The target was a DUF771 domain-containing protein from Schleiferilactobacillus harbinensis, possibly just one domain of it. Its site was a mostly helical surface that mixed aromatic and aliphatic side chains with basic and polar ones.

Target sequence: MPELVKRYHQNPTWFADNVFQVPRFMKVLRGQCVMYPREGVKGYTCEPEAFGEFMKKWFPEIAQNAIKGGKF

Starting minibinder, 90 residues: SAKRSVRELIDELSEPVKAIIKAMKKKVDDVTITADIKPSDDGDPDKFNVTFNVTLNADGKVVKTETLTDKVTEDTVPGAMFNLLKKVFQ

Here is the predicted structure of the unmutated complex.
């Protein structure tokens, strides 16, 4: 999470709310480029290259939804 | 070069940023983003001081200009783009 905060200037809660816990994105991320919290693992673990490509591809939708929700 | 990589990523991400602003700001029909990329003051060849200018147009007139200066590496260009959006939508 510290690397994502640095790269994208967004806190961990922002990522949970606007990316990781959004159902349509979970279908693409869970078990592929993001390890979701599970027994013994509290946080999200991202594969940097694949997650970077996801963020670049989906950036317009992610940003618009965050703005609409007042979650900037 | 690091500067070329930063310029290319800024240019690439500026297109969706402009599209977001046009889609969500009422009456805005054109958006320009310029970036002036200068070496950092600390001698790090991978860091840059980037001054962004965002100009919002409506009906052929400039209705808003935002300026933001940020310290940027290739890795933090996406964060700089979120900072631009925060500036425009605050």
């Amino acid at each position: 999470m510290p690397e994502l905060v640095k790269r994208y200037h967004q806190n961990p809660t922002w990522f949970a709310d606007n990316v990781f816990q959004v159902p349509r994105f979970m279908k693409v991320l869970r078990g592929q480029c993001v390890m979701y919290p599970r027994e013994g693992v509290k946080g999200y673990t991202c594969e940097p290259e694949a997650f970077g490509e996801f963020m670049k591809k989906w950036f317009p939708e992610i940003a618009q939804n965050a703005i609409k929700g007042g979650k900037f | 070069s690091a500067k070329r990589s930063v310029r290319e990523l800024i240019d690439e991400l500026s297109e969706p940023v402009k599209a977001i602003i046009k889609a969500m700001k009422k009456k805005v029909d054109d958006v320009t983003i310029t970036a002036d990329i200068k070496p950092s003051d600390d001698g790090d060849p991978d860091k840059f001081n980037v001054t962004f200018n965002v100009t919002l147009n409506a009906d052929g007139k400039v209705v808003k200009t935002e300026t933001l200066t940020d310290k940027v590496t290739e890795d933090t260009v996406p964060g700089a783009m979120f900072n631009l959006l925060k500036k425009v939508f605050q």

Binder helix 1 lay along the target stretch from K56 to K68, while helix 2 met target K6 to H9 and reached W14, F59, I67 and F72. All structures and binding outcomes here were predicted by computer from a modelled interface, and none was measured.

The first mutant combined L85V and K86M in helix 2. L85 had rested against target F59 and F72, while K86 touched F72 and hydrogen-bonded to the backbone of target H9. The pair ranked far worse than the start, and the binder could no longer be placed reliably. A shorter hydrophobic side chain or the loss of the lysine's amine could each have been responsible.

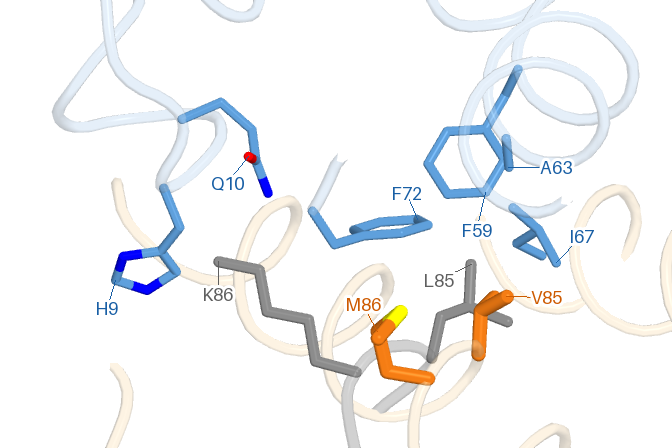
L85V and K86M near target H9, F59 and F72, with old side chains in gray, new ones in orange and target residues in blue. Here and below, any dashes link polar atoms that lie close in one sampled model; the description keeps to bonds found in a majority of the models.

N83D changed a helix 2 asparagine that only grazed target H9. Predicted affinity was higher, and this became the working design. D83 lay against H9 and hydrogen-bonded to it, and the backbone of binder G79 gained a hydrogen bond to the same histidine. A carboxylate is a good acceptor for an imidazole NH, which probably helped hold this target loop in place.

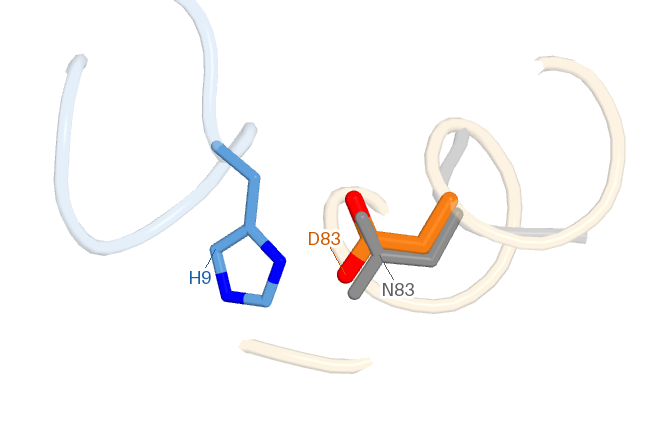
N83D beside target H9.

In helix 1, E12Q and A23N came together. E12 had formed a salt bridge with target K56, and A23 had no lasting contact. The modelled interface improved, so both were kept. Q12 let go of the target, while N23 hydrogen-bonded to target Q64. Binder M81 picked up target F59 as binder P16 left it, and binder I20 lost Q64. The new amide pairing may have outweighed the lost salt bridge, although neither replacement was tested alone.

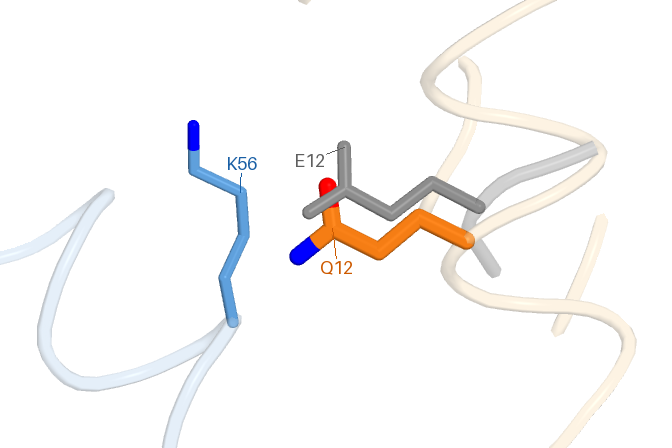
E12Q beside target K56.

F89P replaced the ring at the end of helix 2 that leaned on target I67. The predicted effect was strongly negative. Proline made no consistent contact, the binder shifted, and its N23 and M24 both lost target Q64, with M24 also losing target K68. Removing the ring and a helical backbone NH likely unsettled this end of the interface.

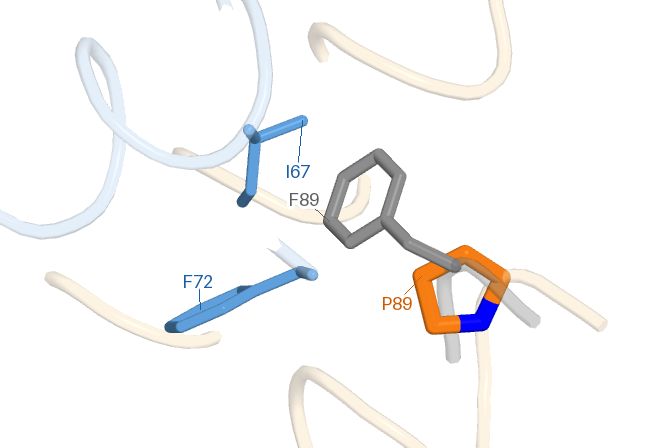
F89P with target I67 and F72.

The next mutant put tyrosine into both helices, as M24Y and L85Y. M24 had spanned target Q64, I67 and K68, and L85 had touched target F59 and F72. The modelled interface deteriorated sharply. Y24 kept only K68, while Y85 met target A63, I67 and F72. Binder N23 lost its hydrogen bond, and binder T76 left target K6. The larger rings may have crowded the region around I67, but their separate effects were unknown.

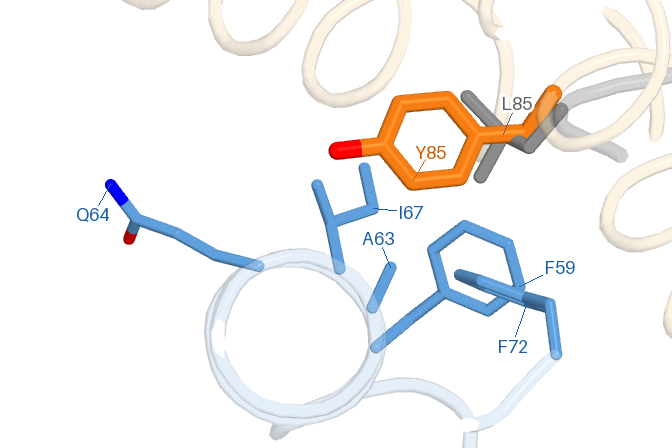
L85Y among target F59, A63, I67 and F72.

G79K added a long side chain to helix 2, where the glycine backbone had hydrogen-bonded to the backbone of target R7 and to target H9. This mutant ranked far below the working design, and no dependable bound arrangement emerged. Backbone pairing requires a close approach, which presumably left no room for lysine.

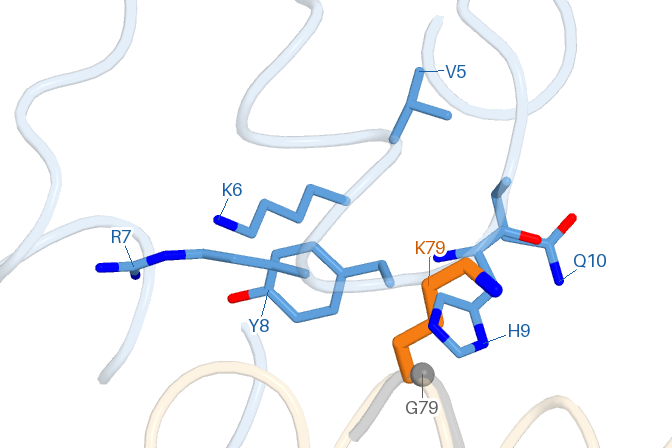
G79K laid onto the earlier design's pose, with target V5 through Q10.

F82Q altered the middle of helix 2, where the ring sat among target Y8, W14, M55, F59 and A63. Predicted affinity was much lower. The binder adopted a different pose, with Q82 touching target P60 and hydrogen-bonding to the backbone of target K56 and K57. A polar amide was apparently a poor substitute for phenylalanine in that hydrophobic pocket.

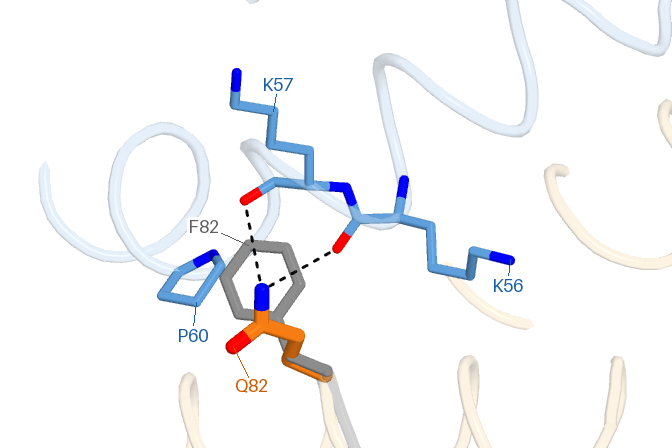
F82Q with target K56, K57 and P60, the old binder laid onto the new pose.

A80G removed a methyl group from a helix 2 residue in marginal contact with target H9. It was predicted to destabilize the complex severely. Glycine still brushed H9, but the pose moved, separating binder N23 from target Q64 and binder M24 from target I67, and breaking the salt bridge from binder D75 to target R7. The local contact did not explain this, though glycine's flexibility may have weakened the helix.

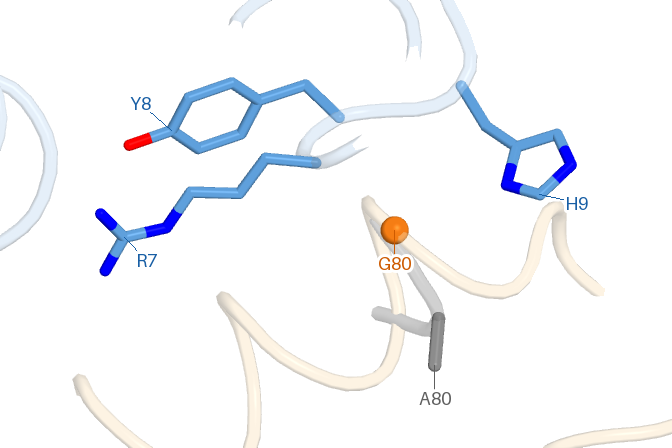
A80G near target R7, Y8 and H9.

D83N restored the original amide where aspartate had touched and hydrogen-bonded to target H9. It ranked far worse. N83 stayed against the histidine without the hydrogen bond, and binder T76 lost target K6. Since the side chains are almost the same size, the results in both directions pointed to charge and hydrogen bonding as the aspartate's advantage.

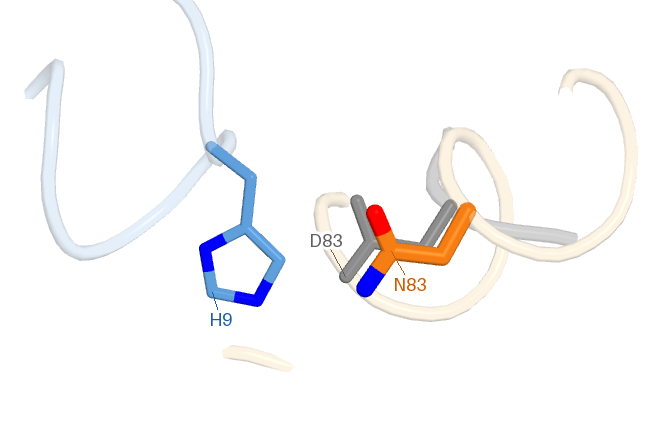
D83N beside target H9.

F82W enlarged the ring surrounded by target Y8, W14, M55, F59 and A63. The predicted effect was negative. Tryptophan kept W14, F59 and A63 and reached target I62, but gave up Y8 and M55. Binder I20 regained target Q64, whereas binder P16, D75 and M81 lost packing against target P60, R7 and F59, respectively. The pocket seemed to select for shape as well as aromatic character.

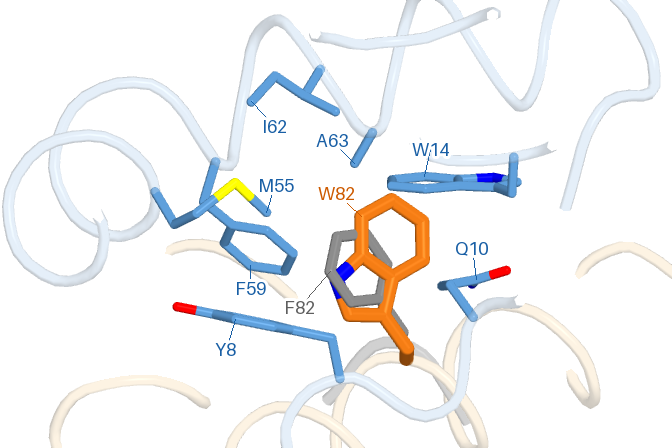
F82W among target Y8, W14, M55, F59, I62 and A63.

L9E and P16N were paired in helix 1, where L9 had skimmed target K56 and P16 had rested on target P60. They were predicted to stabilize the complex and joined the working design. E9 formed a salt bridge with K56, and N16 stayed on P60. Binder I20 gained target F59 and Q64, although binder M81 lost F59 and binder F82 lost target M55. Giving the lysine an acidic partner again could have helped, as could removing a proline from the helix.

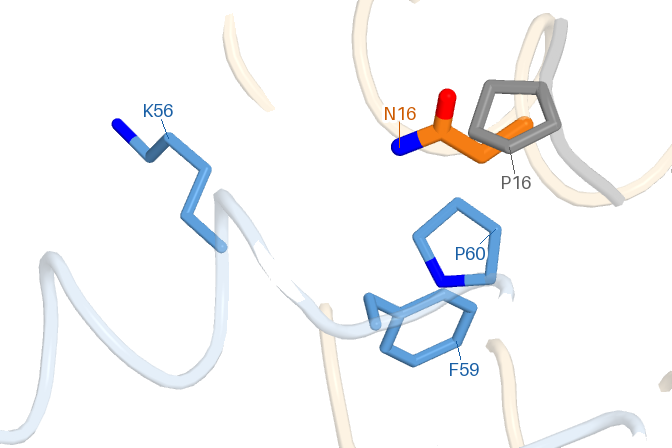
P16N near target K56, F59 and P60.

Early in helix 2, P78M replaced a proline whose only partner was target Y8. The modelled interface improved, and the methionine was carried forward. It retained Y8 and extended to target M55, K56 and F59. Binder F82 recovered M55, while binder I20 lost F59. The long, flexible side chain probably covered hydrophobic surface beyond proline's reach.

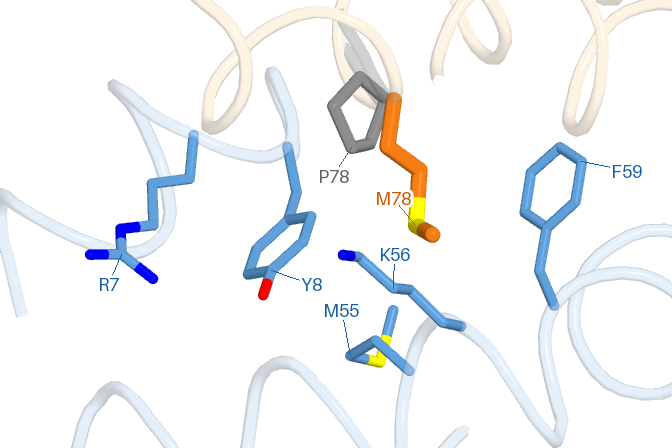
P78M with target Y8, M55, K56 and F59.

D75E lengthened the helix 2 acid that lay against target R7 in a salt bridge. Predicted affinity was essentially unchanged, so aspartate stayed. E75 still touched R7 but formed no salt bridge, suggesting that this ion pair contributed little.

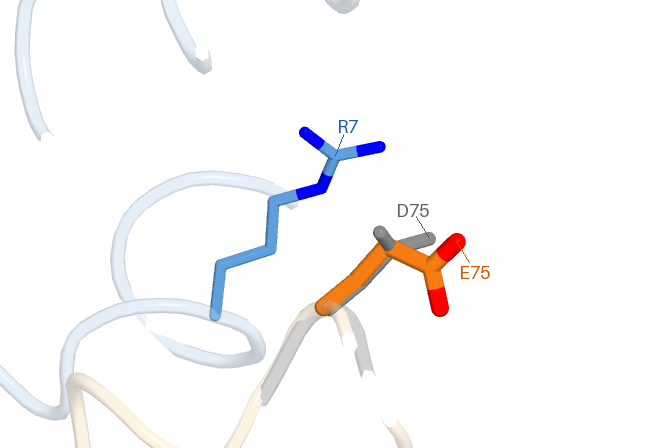
D75E beside target R7.

D70N in strand 3 was combined with F82R. D70 had only fleeting contact with target H9, whereas F82 was now enclosed by target Y8, W14, M55, F59, A63 and F72. The mutant ranked worse. N70 had no persistent partner, R82 touched just target Q10 and F72, and binder L13, N16 and V17 all lost F59. The cost of burying a charge was the likelier cause, though D70N could not be excluded.

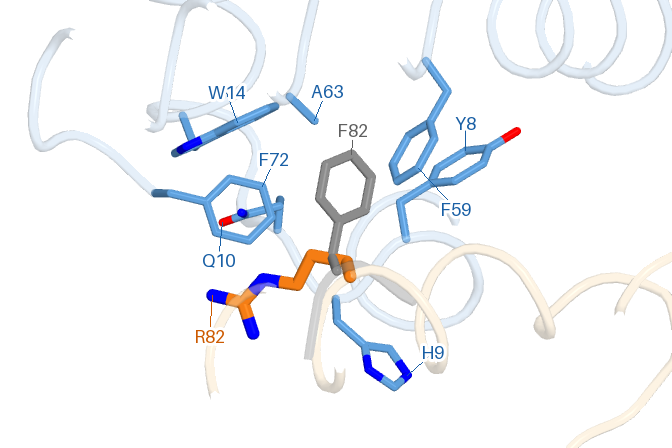
F82R among target Y8, Q10, W14, F59 and F72.

Another pairing joined L13F, at a helix 1 leucine touching target F59, with F82E, at the ring in that same pocket. The predicted effect was heavily negative, and the model found no trustworthy placement for the binder. A carboxylate would be costly to strip of water in such nonpolar surroundings, and extra bulk at binder position 13 may have added to the problem.

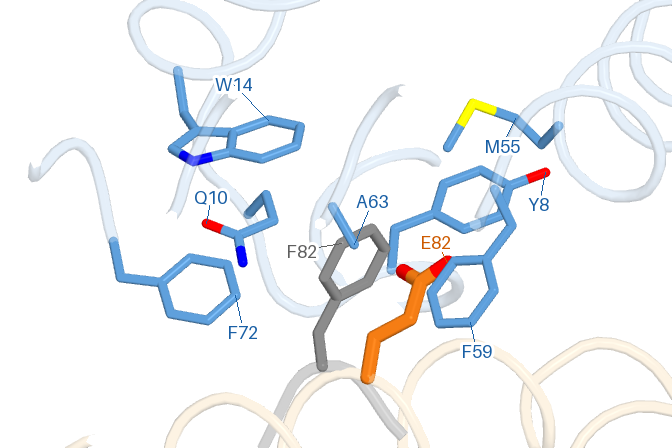
F82E laid onto the earlier design's pose, with target Y8, W14, M55, F59, A63 and F72.

M24Q put an amide where the helix 1 methionine met target Q64, I67 and K68. It ranked about level with the working design and was not adopted. Q24 held I67 and K68 without Q64, and binder F82 gained target Q10. Glutamine's similar length and flexibility seemed sufficient for this partly polar patch.

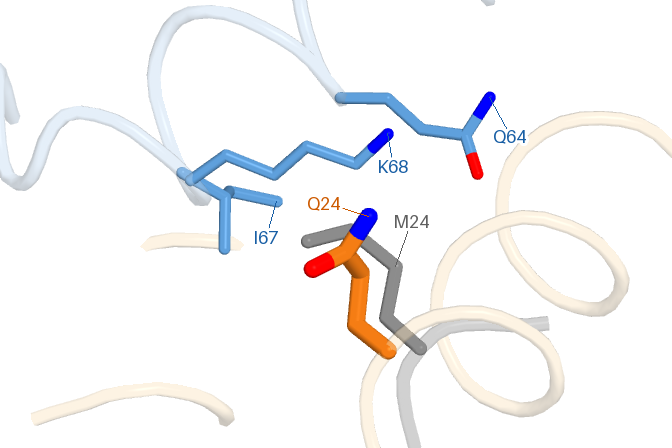
M24Q with target Q64, I67 and K68.

D75Q neutralized the aspartate paired with target R7. The predicted effect was roughly neutral, and D75 remained. Glutamine stayed against the arginine without a salt bridge, which again suggested that the charge was dispensable.

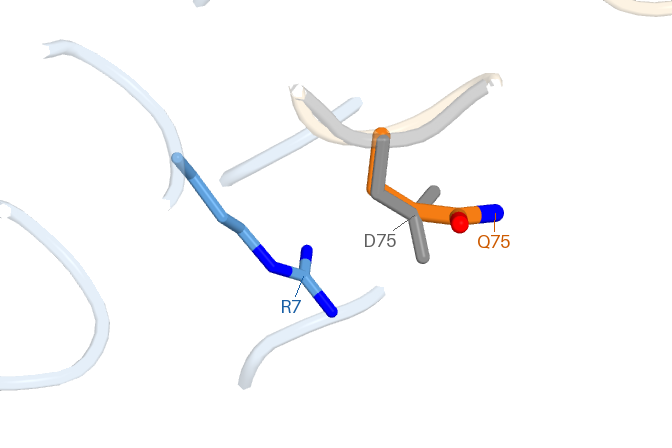
D75Q beside target R7.

L85F changed a helix 2 leucine that by then contacted only target F72. Predicted affinity was lower. Yet F85 added target A63 and I67 while keeping F72, and binder E9 gained packing against target K56, so the contacts did not account for the result. A ring may have fitted awkwardly here, consistent with the earlier tyrosine mutant.

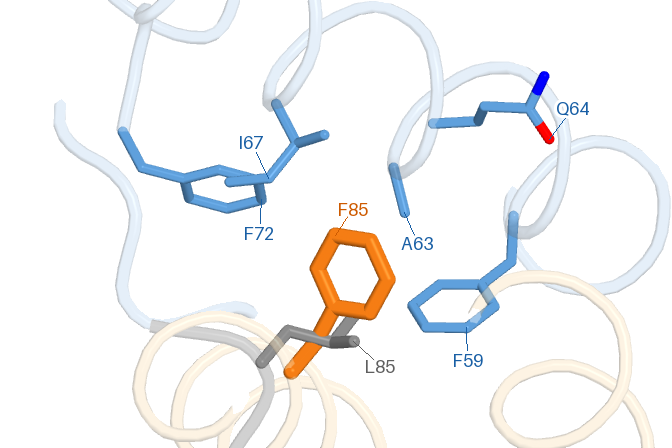
L85F among target A63, I67 and F72.

D75R reversed the charge of the aspartate salt-bridged to target R7. The modelled interface was about as good as before, and the replacement was not kept. R75 lay against R7 despite their like charges and formed a salt bridge with target E49, which may have offset the repulsion.

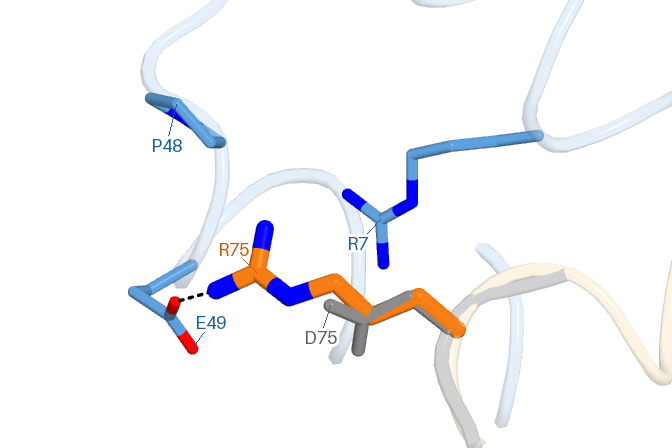
D75R with target R7, P48 and E49.

The best design overall carried L9E, E12Q, P16N, A23N, P78M and N83D. It ranked far better than the start, and its interface was predicted with confidence.

Final sequence: SAKRSVREEIDQLSENVKAIIKNMKKKVDDVTITADIKPSDDGDPDKFNVTFNVTLNADGKVVKTETLTDKVTEDTVMGAMFDLLKKVFQ

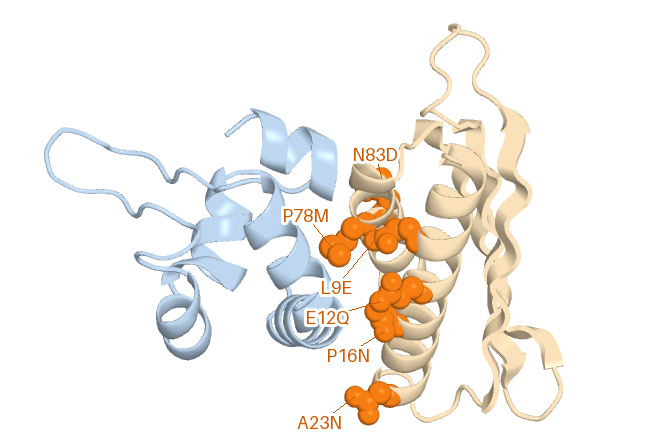
The final complex, with the target in pale blue, the binder in pale orange and side chains that differ from the start as orange spheres.

For this target, the predictions favored a hydrophobic center on binder helix 2, with phenylalanine at 82 in the pocket around target Y8, W14 and F59, and methionine at 78 reaching target M55. Beside it, they favored glycine at binder position 79 for backbone pairing with target R7, alanine over glycine at 80, and aspartate at 83 for target H9. Binder L85 and K86 against target F72, and binder F89 against target I67, were best left in place, although K86 was never changed alone.

On helix 1, the favored design covered target F59 and P60 with L13, N16, V17 and I20, flanked by an acid at 9 for target K56 and an amide at 23 for target Q64. The replacements on that helix arrived in pairs, so their individual worth remained uncertain. Binder position 24 accepted methionine or glutamine, and 75 tolerated acidic, neutral and basic side chains. The predictions argued against polar, charged or oversized residues at 82, aromatic rings at 85, a long side chain at 79, and helix-weakening replacements such as glycine at 80 or proline at 89.